Researcher: The target is a DUF3283 family protein from Vibrio ostreicida: MSINLSRLAANEKNKIELDKRASFLVWKLREAKTGPDEIEQQAAKINDDGERTLFLESVAKYKRVMGVA

The starting nanobody is: QVQLVESGGGSVQAGGSLRLSCAASGKLDSTYMLGWFRQAPGKEREGVAALFVKDGGTYYADSVKGRFTVSLDNAKNTVYLQMNSLKPEDTALYYCAAMKILRDSSGREYAYTYWGQGTQVTVSA

Here is the predicted structure of the unmutated complex.
């Protein structure tokens, strides 16, 4: 069994991208109008269950850090 | 502490273009997320675009995607918003913003946003 280093780099890039999308979404929620349903709408666009979970975990993290209910 | 000053606003007819600039007084290092927000008369403020200094990644509201481009000139410490194919609905006061995660004396993380004063963009039909 061998680990595909290109796949590992792609997986790490996806996690970084999901975290960045979450941080901008929560920044918008804190500083501007964005409905609570935008979180659900963006999560629904993520087909992979694991990636969707990571995105939602990042949203929860940034809500705590930015002081958003 | 960073101070932000926007410029480049003005009046333009629909279909036209404008480029907004946001000059920063302090270094916009890799810990910042940069953004543009806007507020139209009688409406709540909305997020328009973001740029992550660390890797240059950009993100846009659906309403402006494909028409607006955010960028950073690190040498000039200046954030830009290129606005193309402008519509009357883009009429708003546009704000430059910079956010970073800070730590207080107890080690607790918190977000702080530095805001510019805003620059007016008016798009005539």
């Amino acid at each position: 069994m061998s680990i595909n280093l290109s796949r590992l780099a792609a997986n790490e890039k996806n996690k970084i991208e999901l975290d960045k999308r979450a941080s901008f979404l929560v920044w918008k929620l804190r500083e501007a109008k964005t409905g609570p349903d935008e979180i659900e709408q963006q999560a629904a666009k993520i087909n992979d269950d694991g990636e969707r979970t990571l995105f939602l975990e990042s949203v929860a993290k940034y809500k705590r850090v930015m002081g958003v209910a | 502490q960073v101070q932000l000053v926007e410029s480049g606003g003005g009046s333009v007819q629909a279909g036209g273009s404008l480029r907004l600039s946001c000059a920063a007084s302090g270094k916009l290092d890799s810990t910042y997320m940069l953004g543009w927000f806007r507020q139209a008369p009688g409406k709540e403020r909305e997020g328009v675009a973001a740029l992550f200094v660390k890797d240059g990644g950009t993100y846009y509201a659906d309403s402006v995607k494909g028409r607006f481009t955010v960028s950073l000139d690190n040498a000039k410490n200046t954030v830009y918003l290129q606005m193309n194919s402008l519509k009357p609905e883009d009429t708003a006061l546009y704000y430059c913003a910079a956010m970073k995660i800070l730590r207080d004396s107890s080690g607790r993380e918190y977000a702080y946003t530095y805001w510019g004063q805003g620059t007016q963009v008016t798009v005539s039909a």

Modeller: All structures and binding changes here are computed predictions, not measurements.

Researcher: Numbering each chain sequentially, how does the binder substitution Tyr110Asp affect the thermodynamic favourability of binding?

Modeller: It is predicted to go down. This CDR3 residue only grazes target Val65, and aspartate also brushes target Arg30. A backbone hydrogen bond between binder Arg45 and target Lys33 disappears, though the local contacts don't explain why.

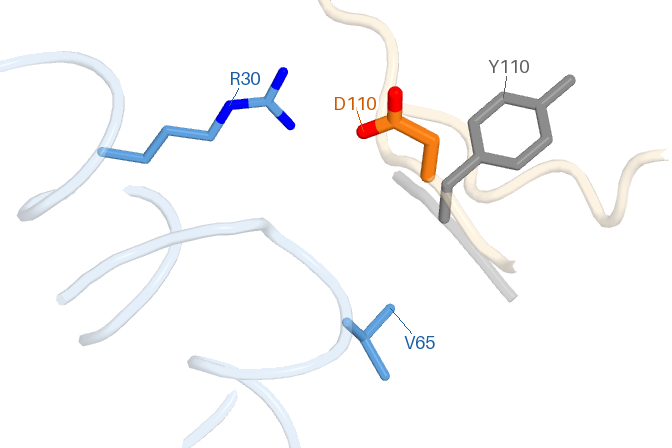
Tyr110Asp, with the old side chain gray, the new one orange, and target Arg30 and Val65 blue. Only one of the repeated predictions is pictured each time, with dashes for its possible hydrogen bonds; a bond that most other predictions lack is treated as absent in the text.

Researcher: Does Ala50Tyr reduce the binder's affinity?

Modeller: Yes, predicted affinity falls sharply. In CDR2, Ala50 rests against target Phe24, and the mutant cannot be placed reliably. There is probably no room for a ring.

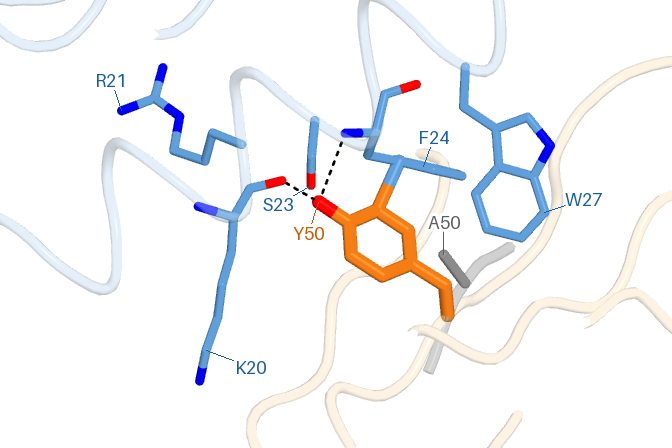
Ala50Tyr near target Ser23, Phe24 and Trp27.

Researcher: Does the Asp55Glu+Tyr59Glu mutant bind less well than the parent sequence?

Modeller: No, it is predicted to bind better, and becomes the parent sequence. In CDR2, position 55 trades a salt bridge with target Lys20 for packing against target Ile16 and Lys20, and escapes the like charge of target Glu17. Glu59 still meets target Lys20, Arg21 and Phe24, but replaces tyrosine's hydrogen bond to Glu17 with a nearby negative charge. This pair alone can't apportion the credit.

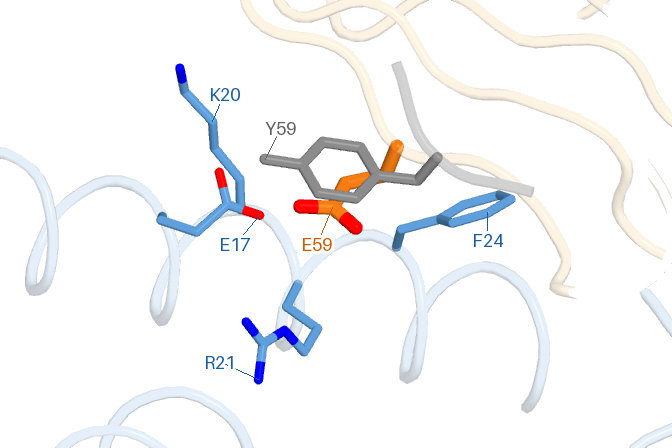
Tyr59Glu with target Glu17, Lys20, Arg21 and Phe24.

Researcher: Can I order Gly57Asn+Met99Asn without worrying about losing binding?

Modeller: Yes, binding is expected to improve, and both carry forward. Asn57 gives CDR2 a side chain against target Lys20, which also forms a salt bridge with binder Glu55. In CDR3, Asn99 keeps methionine's contact with target Trp27 but loses target Met66. Fuller engagement of Lys20 may help, though neither substitution is isolated.

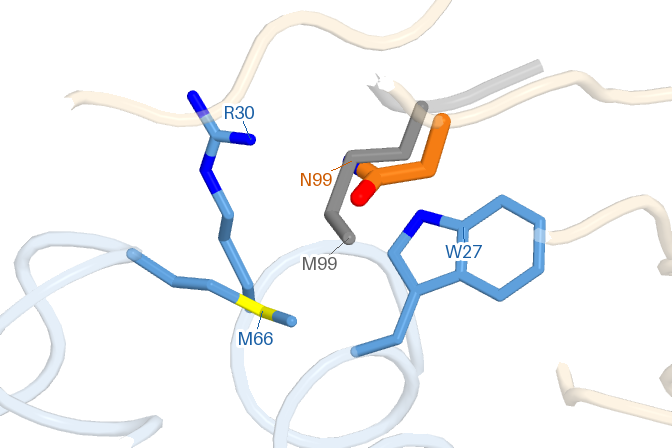
Met99Asn with target Trp27, Arg30 and Met66.

Researcher: I need a binder at least as good as the parent sequence. Does Leu34Met+Thr113Tyr clear that bar?

Modeller: No, it is predicted to fall far short. Position 34 in CDR1 loses its faint contact with target Trp27. In CDR3, Tyr113 lies against target Trp27 and Arg30 but lacks threonine's hydrogen bonds to Trp27 and Glu31. Binder Arg45 gains a salt bridge to target Glu31, yet the binder's backbone loses hydrogen bonds to target Lys33 and Arg30. Those broken bonds plausibly outweigh the gains.

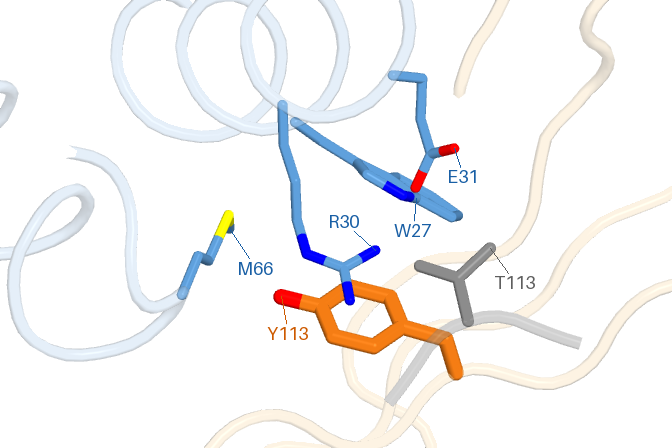
Thr113Tyr with target Trp27, Arg30 and Glu31.

Researcher: What does Glu59Tyr+Asn99Arg do to the favourability of binding?

Modeller: It drops steeply in the prediction. Tyr59 regains its hydrogen bond to target Glu17, while Arg99 bonds to target Ser23 and reaches Met66. However, binder Asn57 leaves target Lys20, and binder Asp62 loses a salt bridge with target Lys45. The larger side chains may unsettle other contacts.

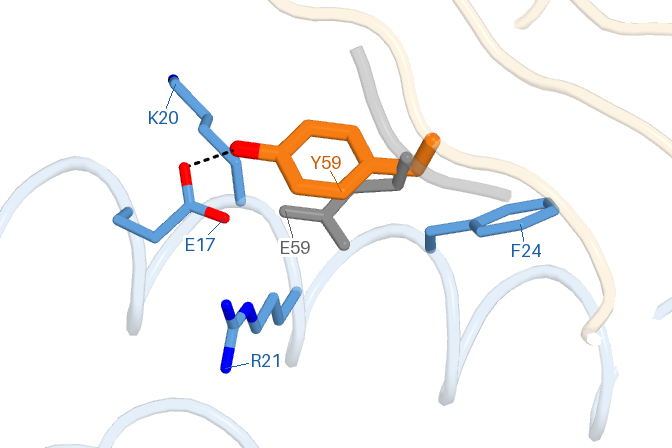
Glu59Tyr with target Glu17, Lys20, Arg21 and Phe24.

Researcher: Does Phe52Gln+Tyr110Thr reduce affinity?

Modeller: Yes, modelled affinity falls. Gln52 in CDR2 stays against target Lys20 and hydrogen bonds to target Ser23, but binder Glu55 and Glu59 stop packing against that lysine. Position 110 still only skims target Val65. The phenyl ring may organise the packing around Lys20, though either substitution could be responsible.

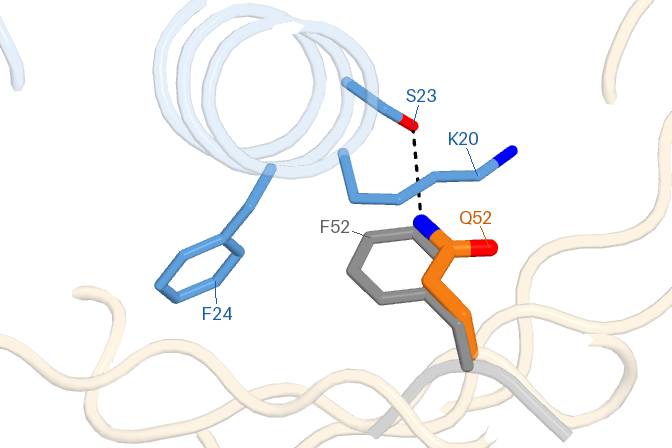
Phe52Gln with target Lys20, Ser23 and Phe24.

Researcher: Does the Met33Asp mutant bind less well than the parent sequence?

Modeller: No, it is predicted to bind about as well, though Met33 stays. This CDR1 methionine lies against target Ser23 and Trp27, which the shorter aspartate hardly reaches. Binder Phe52 gains contact with target Phe24, perhaps compensating.

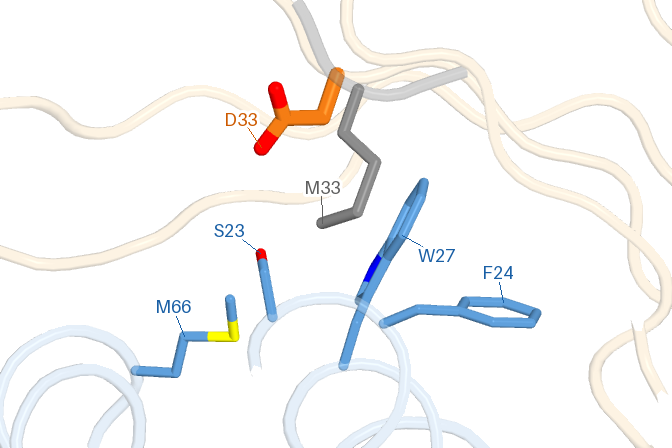
Met33Asp with target Ser23, Phe24 and Trp27.

Researcher: Can I order Gly35Tyr without risking binding?

Modeller: No, binding is expected to drop severely. Gly35 in CDR1 sits just within reach of target Trp27, and tyrosine leaves no dependable bound arrangement. Glycine probably leaves space that the tryptophan needs.

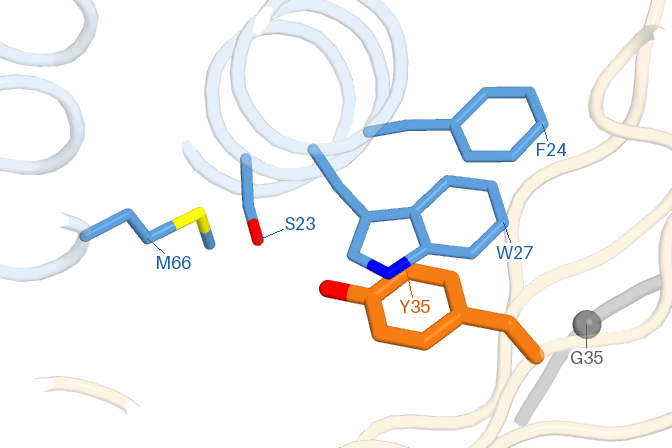
Gly35Tyr with target Phe24, Trp27 and Met66.

Researcher: Does Ile101Phe at least match the parent sequence?

Modeller: Yes, it surpasses it in predicted binding and is kept. Isoleucine in CDR3 meets target Val65, whereas phenylalanine spans target Tyr62, Val65 and Met66, although binder Ala111 loses its Met66 contact. The broad ring seems to cover this hydrophobic patch better.

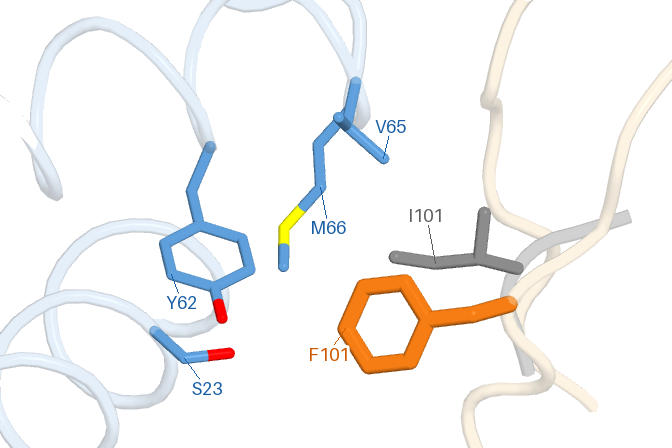
Ile101Phe with target Tyr62, Val65 and Met66.

Researcher: How does Glu59Gly+Thr113Asn affect the favourability of binding?

Modeller: It is computed to fall greatly, with no trustworthy placement. Glycine removes the side chain lying across target Lys20, Arg21 and Phe24, and asparagine may not reproduce threonine's hydrogen bonds to target Trp27 and Glu31. Either could matter.

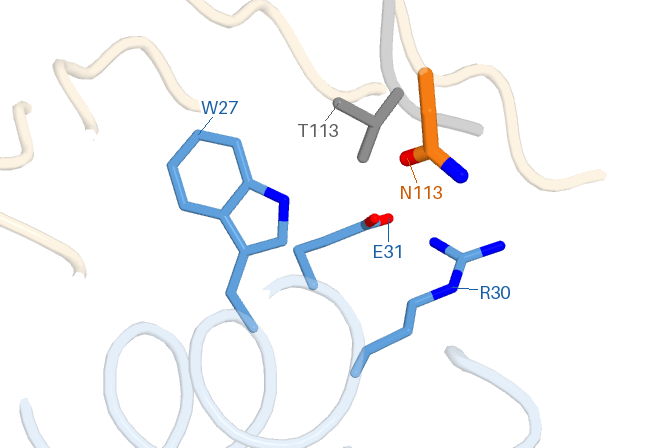
Thr113Asn laid onto the parent's pose, with target Trp27, Arg30 and Glu31.

Researcher: Does Ala50Trp+Tyr110Ile lower affinity?

Modeller: Yes, predicted affinity is far lower, and the complex is uncertain. Tyr110 has little contact to lose, so crowding of target Phe24 by Trp50 seems the likelier cause, echoing Ala50Tyr.

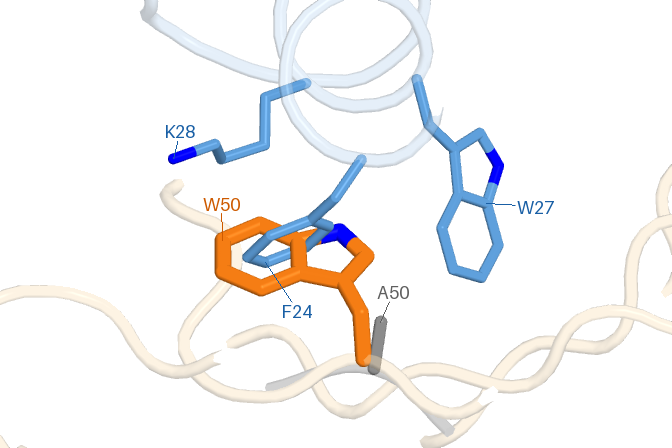
Ala50Trp laid onto the parent's pose, with target Phe24, Trp27 and Lys28.

Researcher: Does the Asn57Arg mutant bind less well than the parent sequence?

Modeller: Yes, it is predicted to bind much less well. Both side chains lie against target Lys20, so the contacts don't explain it. Repulsion between arginine and that lysine is one possibility.

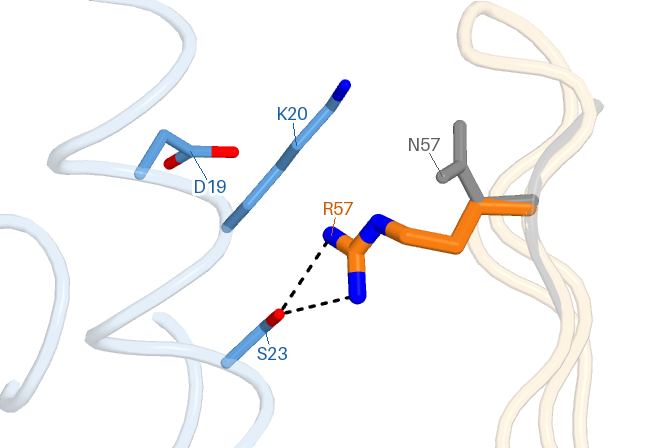
Asn57Arg with target Asp19, Lys20 and Ser23, the parent laid onto the mutant's pose.

Researcher: Can I order Glu59Tyr alone without losing binding?

Modeller: No, binding is expected to drop. Tyrosine keeps contact with target Lys20, Arg21 and Phe24 and adds a hydrogen bond to Glu17, but binder Asn57 loses target Lys20 and binder Glu109 loses target Val65. Accommodating the ring apparently costs more than the bond returns.

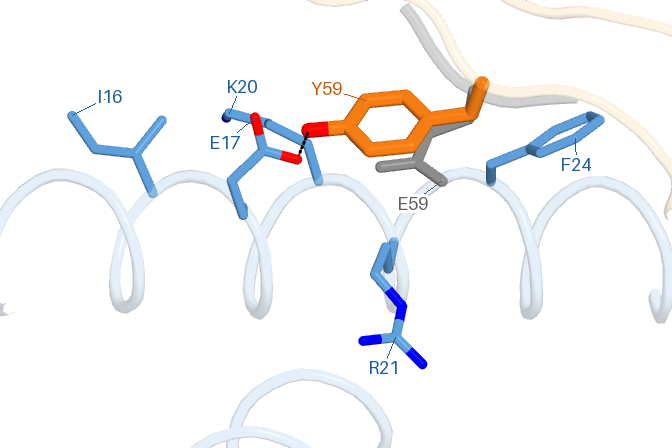
Glu59Tyr with target Ile16, Glu17, Lys20, Arg21 and Phe24.

Researcher: With the parent sequence as the bar, does Glu59Ser+Ala97Glu clear it?

Modeller: No, modelled binding falls far short, without a reliable complex. Serine shortens the reach toward target Lys20, Arg21 and Phe24, while Glu97 puts bulk and charge where a CDR3 alanine meets target Trp27. Both may hurt.

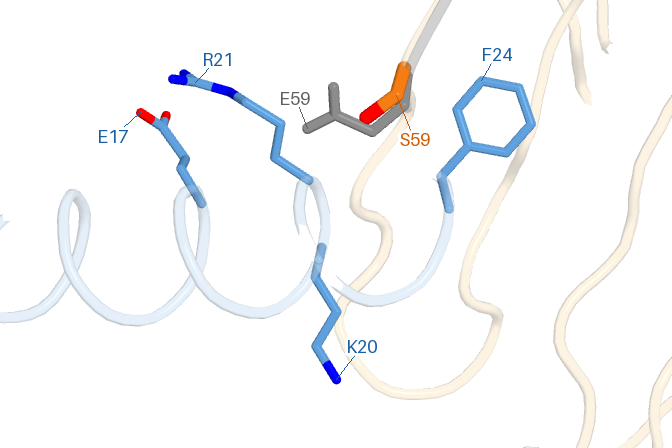
Glu59Ser laid onto the parent's pose, with target Lys20, Arg21 and Phe24.

Researcher: How is the favourability of binding affected by Tyr110Arg+Tyr112Leu?

Modeller: It is essentially unaffected in the prediction, and the parent sequence stays. Before and after, these CDR3 positions only brush target Val65 and Arg30 respectively, which may explain the tolerance.

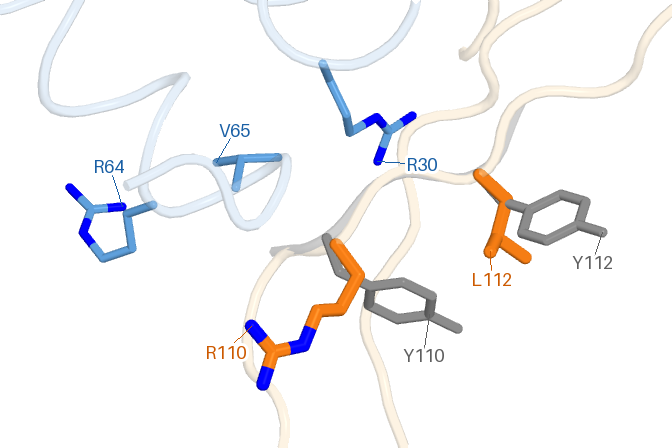
Tyr110Arg+Tyr112Leu with target Arg30, Arg64 and Val65.

Researcher: Does Asn99Asp reduce affinity?

Modeller: Yes, the predicted loss is large. The binder shifts, position 99 moves from target Trp27 to Phe24, and binder Thr113 loses its hydrogen bond to target Glu31. Since size hardly changes, charge is probably poorly tolerated beside these rings.

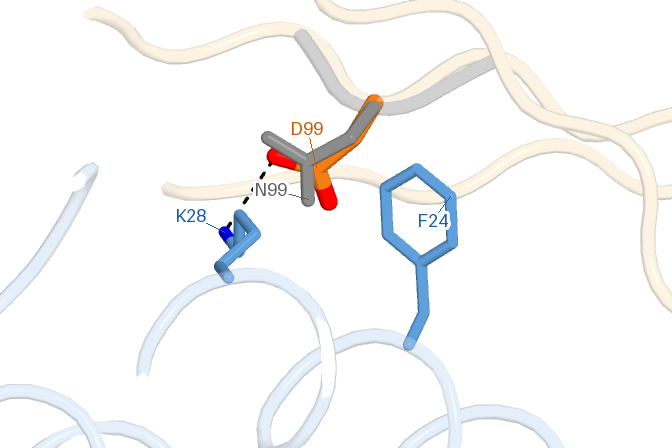
Asn99Asp with target Phe24 and Lys28, the parent laid onto the mutant's pose.

Researcher: Which design comes out best?

Modeller: The one carrying Asp55Glu+Gly57Asn+Tyr59Glu+Met99Asn+Ile101Phe, which has a confidently modelled interface and far better predicted binding than the start: QVQLVESGGGSVQAGGSLRLSCAASGKLDSTYMLGWFRQAPGKEREGVAALFVKEGNTEYADSVKGRFTVSLDNAKNTVYLQMNSLKPEDTALYYCAANKFLRDSSGREYAYTYWGQGTQVTVSA

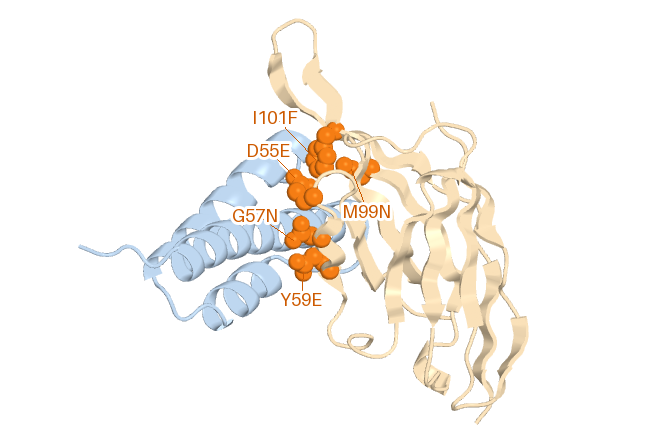
The final complex, target pale blue and binder pale orange, with substituted side chains as orange spheres.

Researcher: What does this target want from a binder?

Modeller: The predictions favour leaving room for target Phe24 and Trp27, with small binder residues at Gly35, Ala50 and probably Ala97, and neutral Asn99 alongside. They favour surrounding target Lys20 with binder Phe52 and the acidic or polar Glu55, Asn57 and Glu59, and covering target Tyr62, Val65 and Met66 with aromatic Phe101. They also favour keeping the hydrogen bonds from binder Thr113 to target Trp27 and Glu31, Ala111 to target Arg30, and framework Arg45 to the target backbone at Glu31 and Lys33.

Binder positions 33, 110 and 112 look more forgiving, although Asp110 weakens predicted binding. The predictions argue against bulky rings at 35 or 50, arginine at 57, tyrosine at 59 and aspartate at 99. Replacing Phe52 or Thr113 also looks risky, on evidence from paired substitutions only.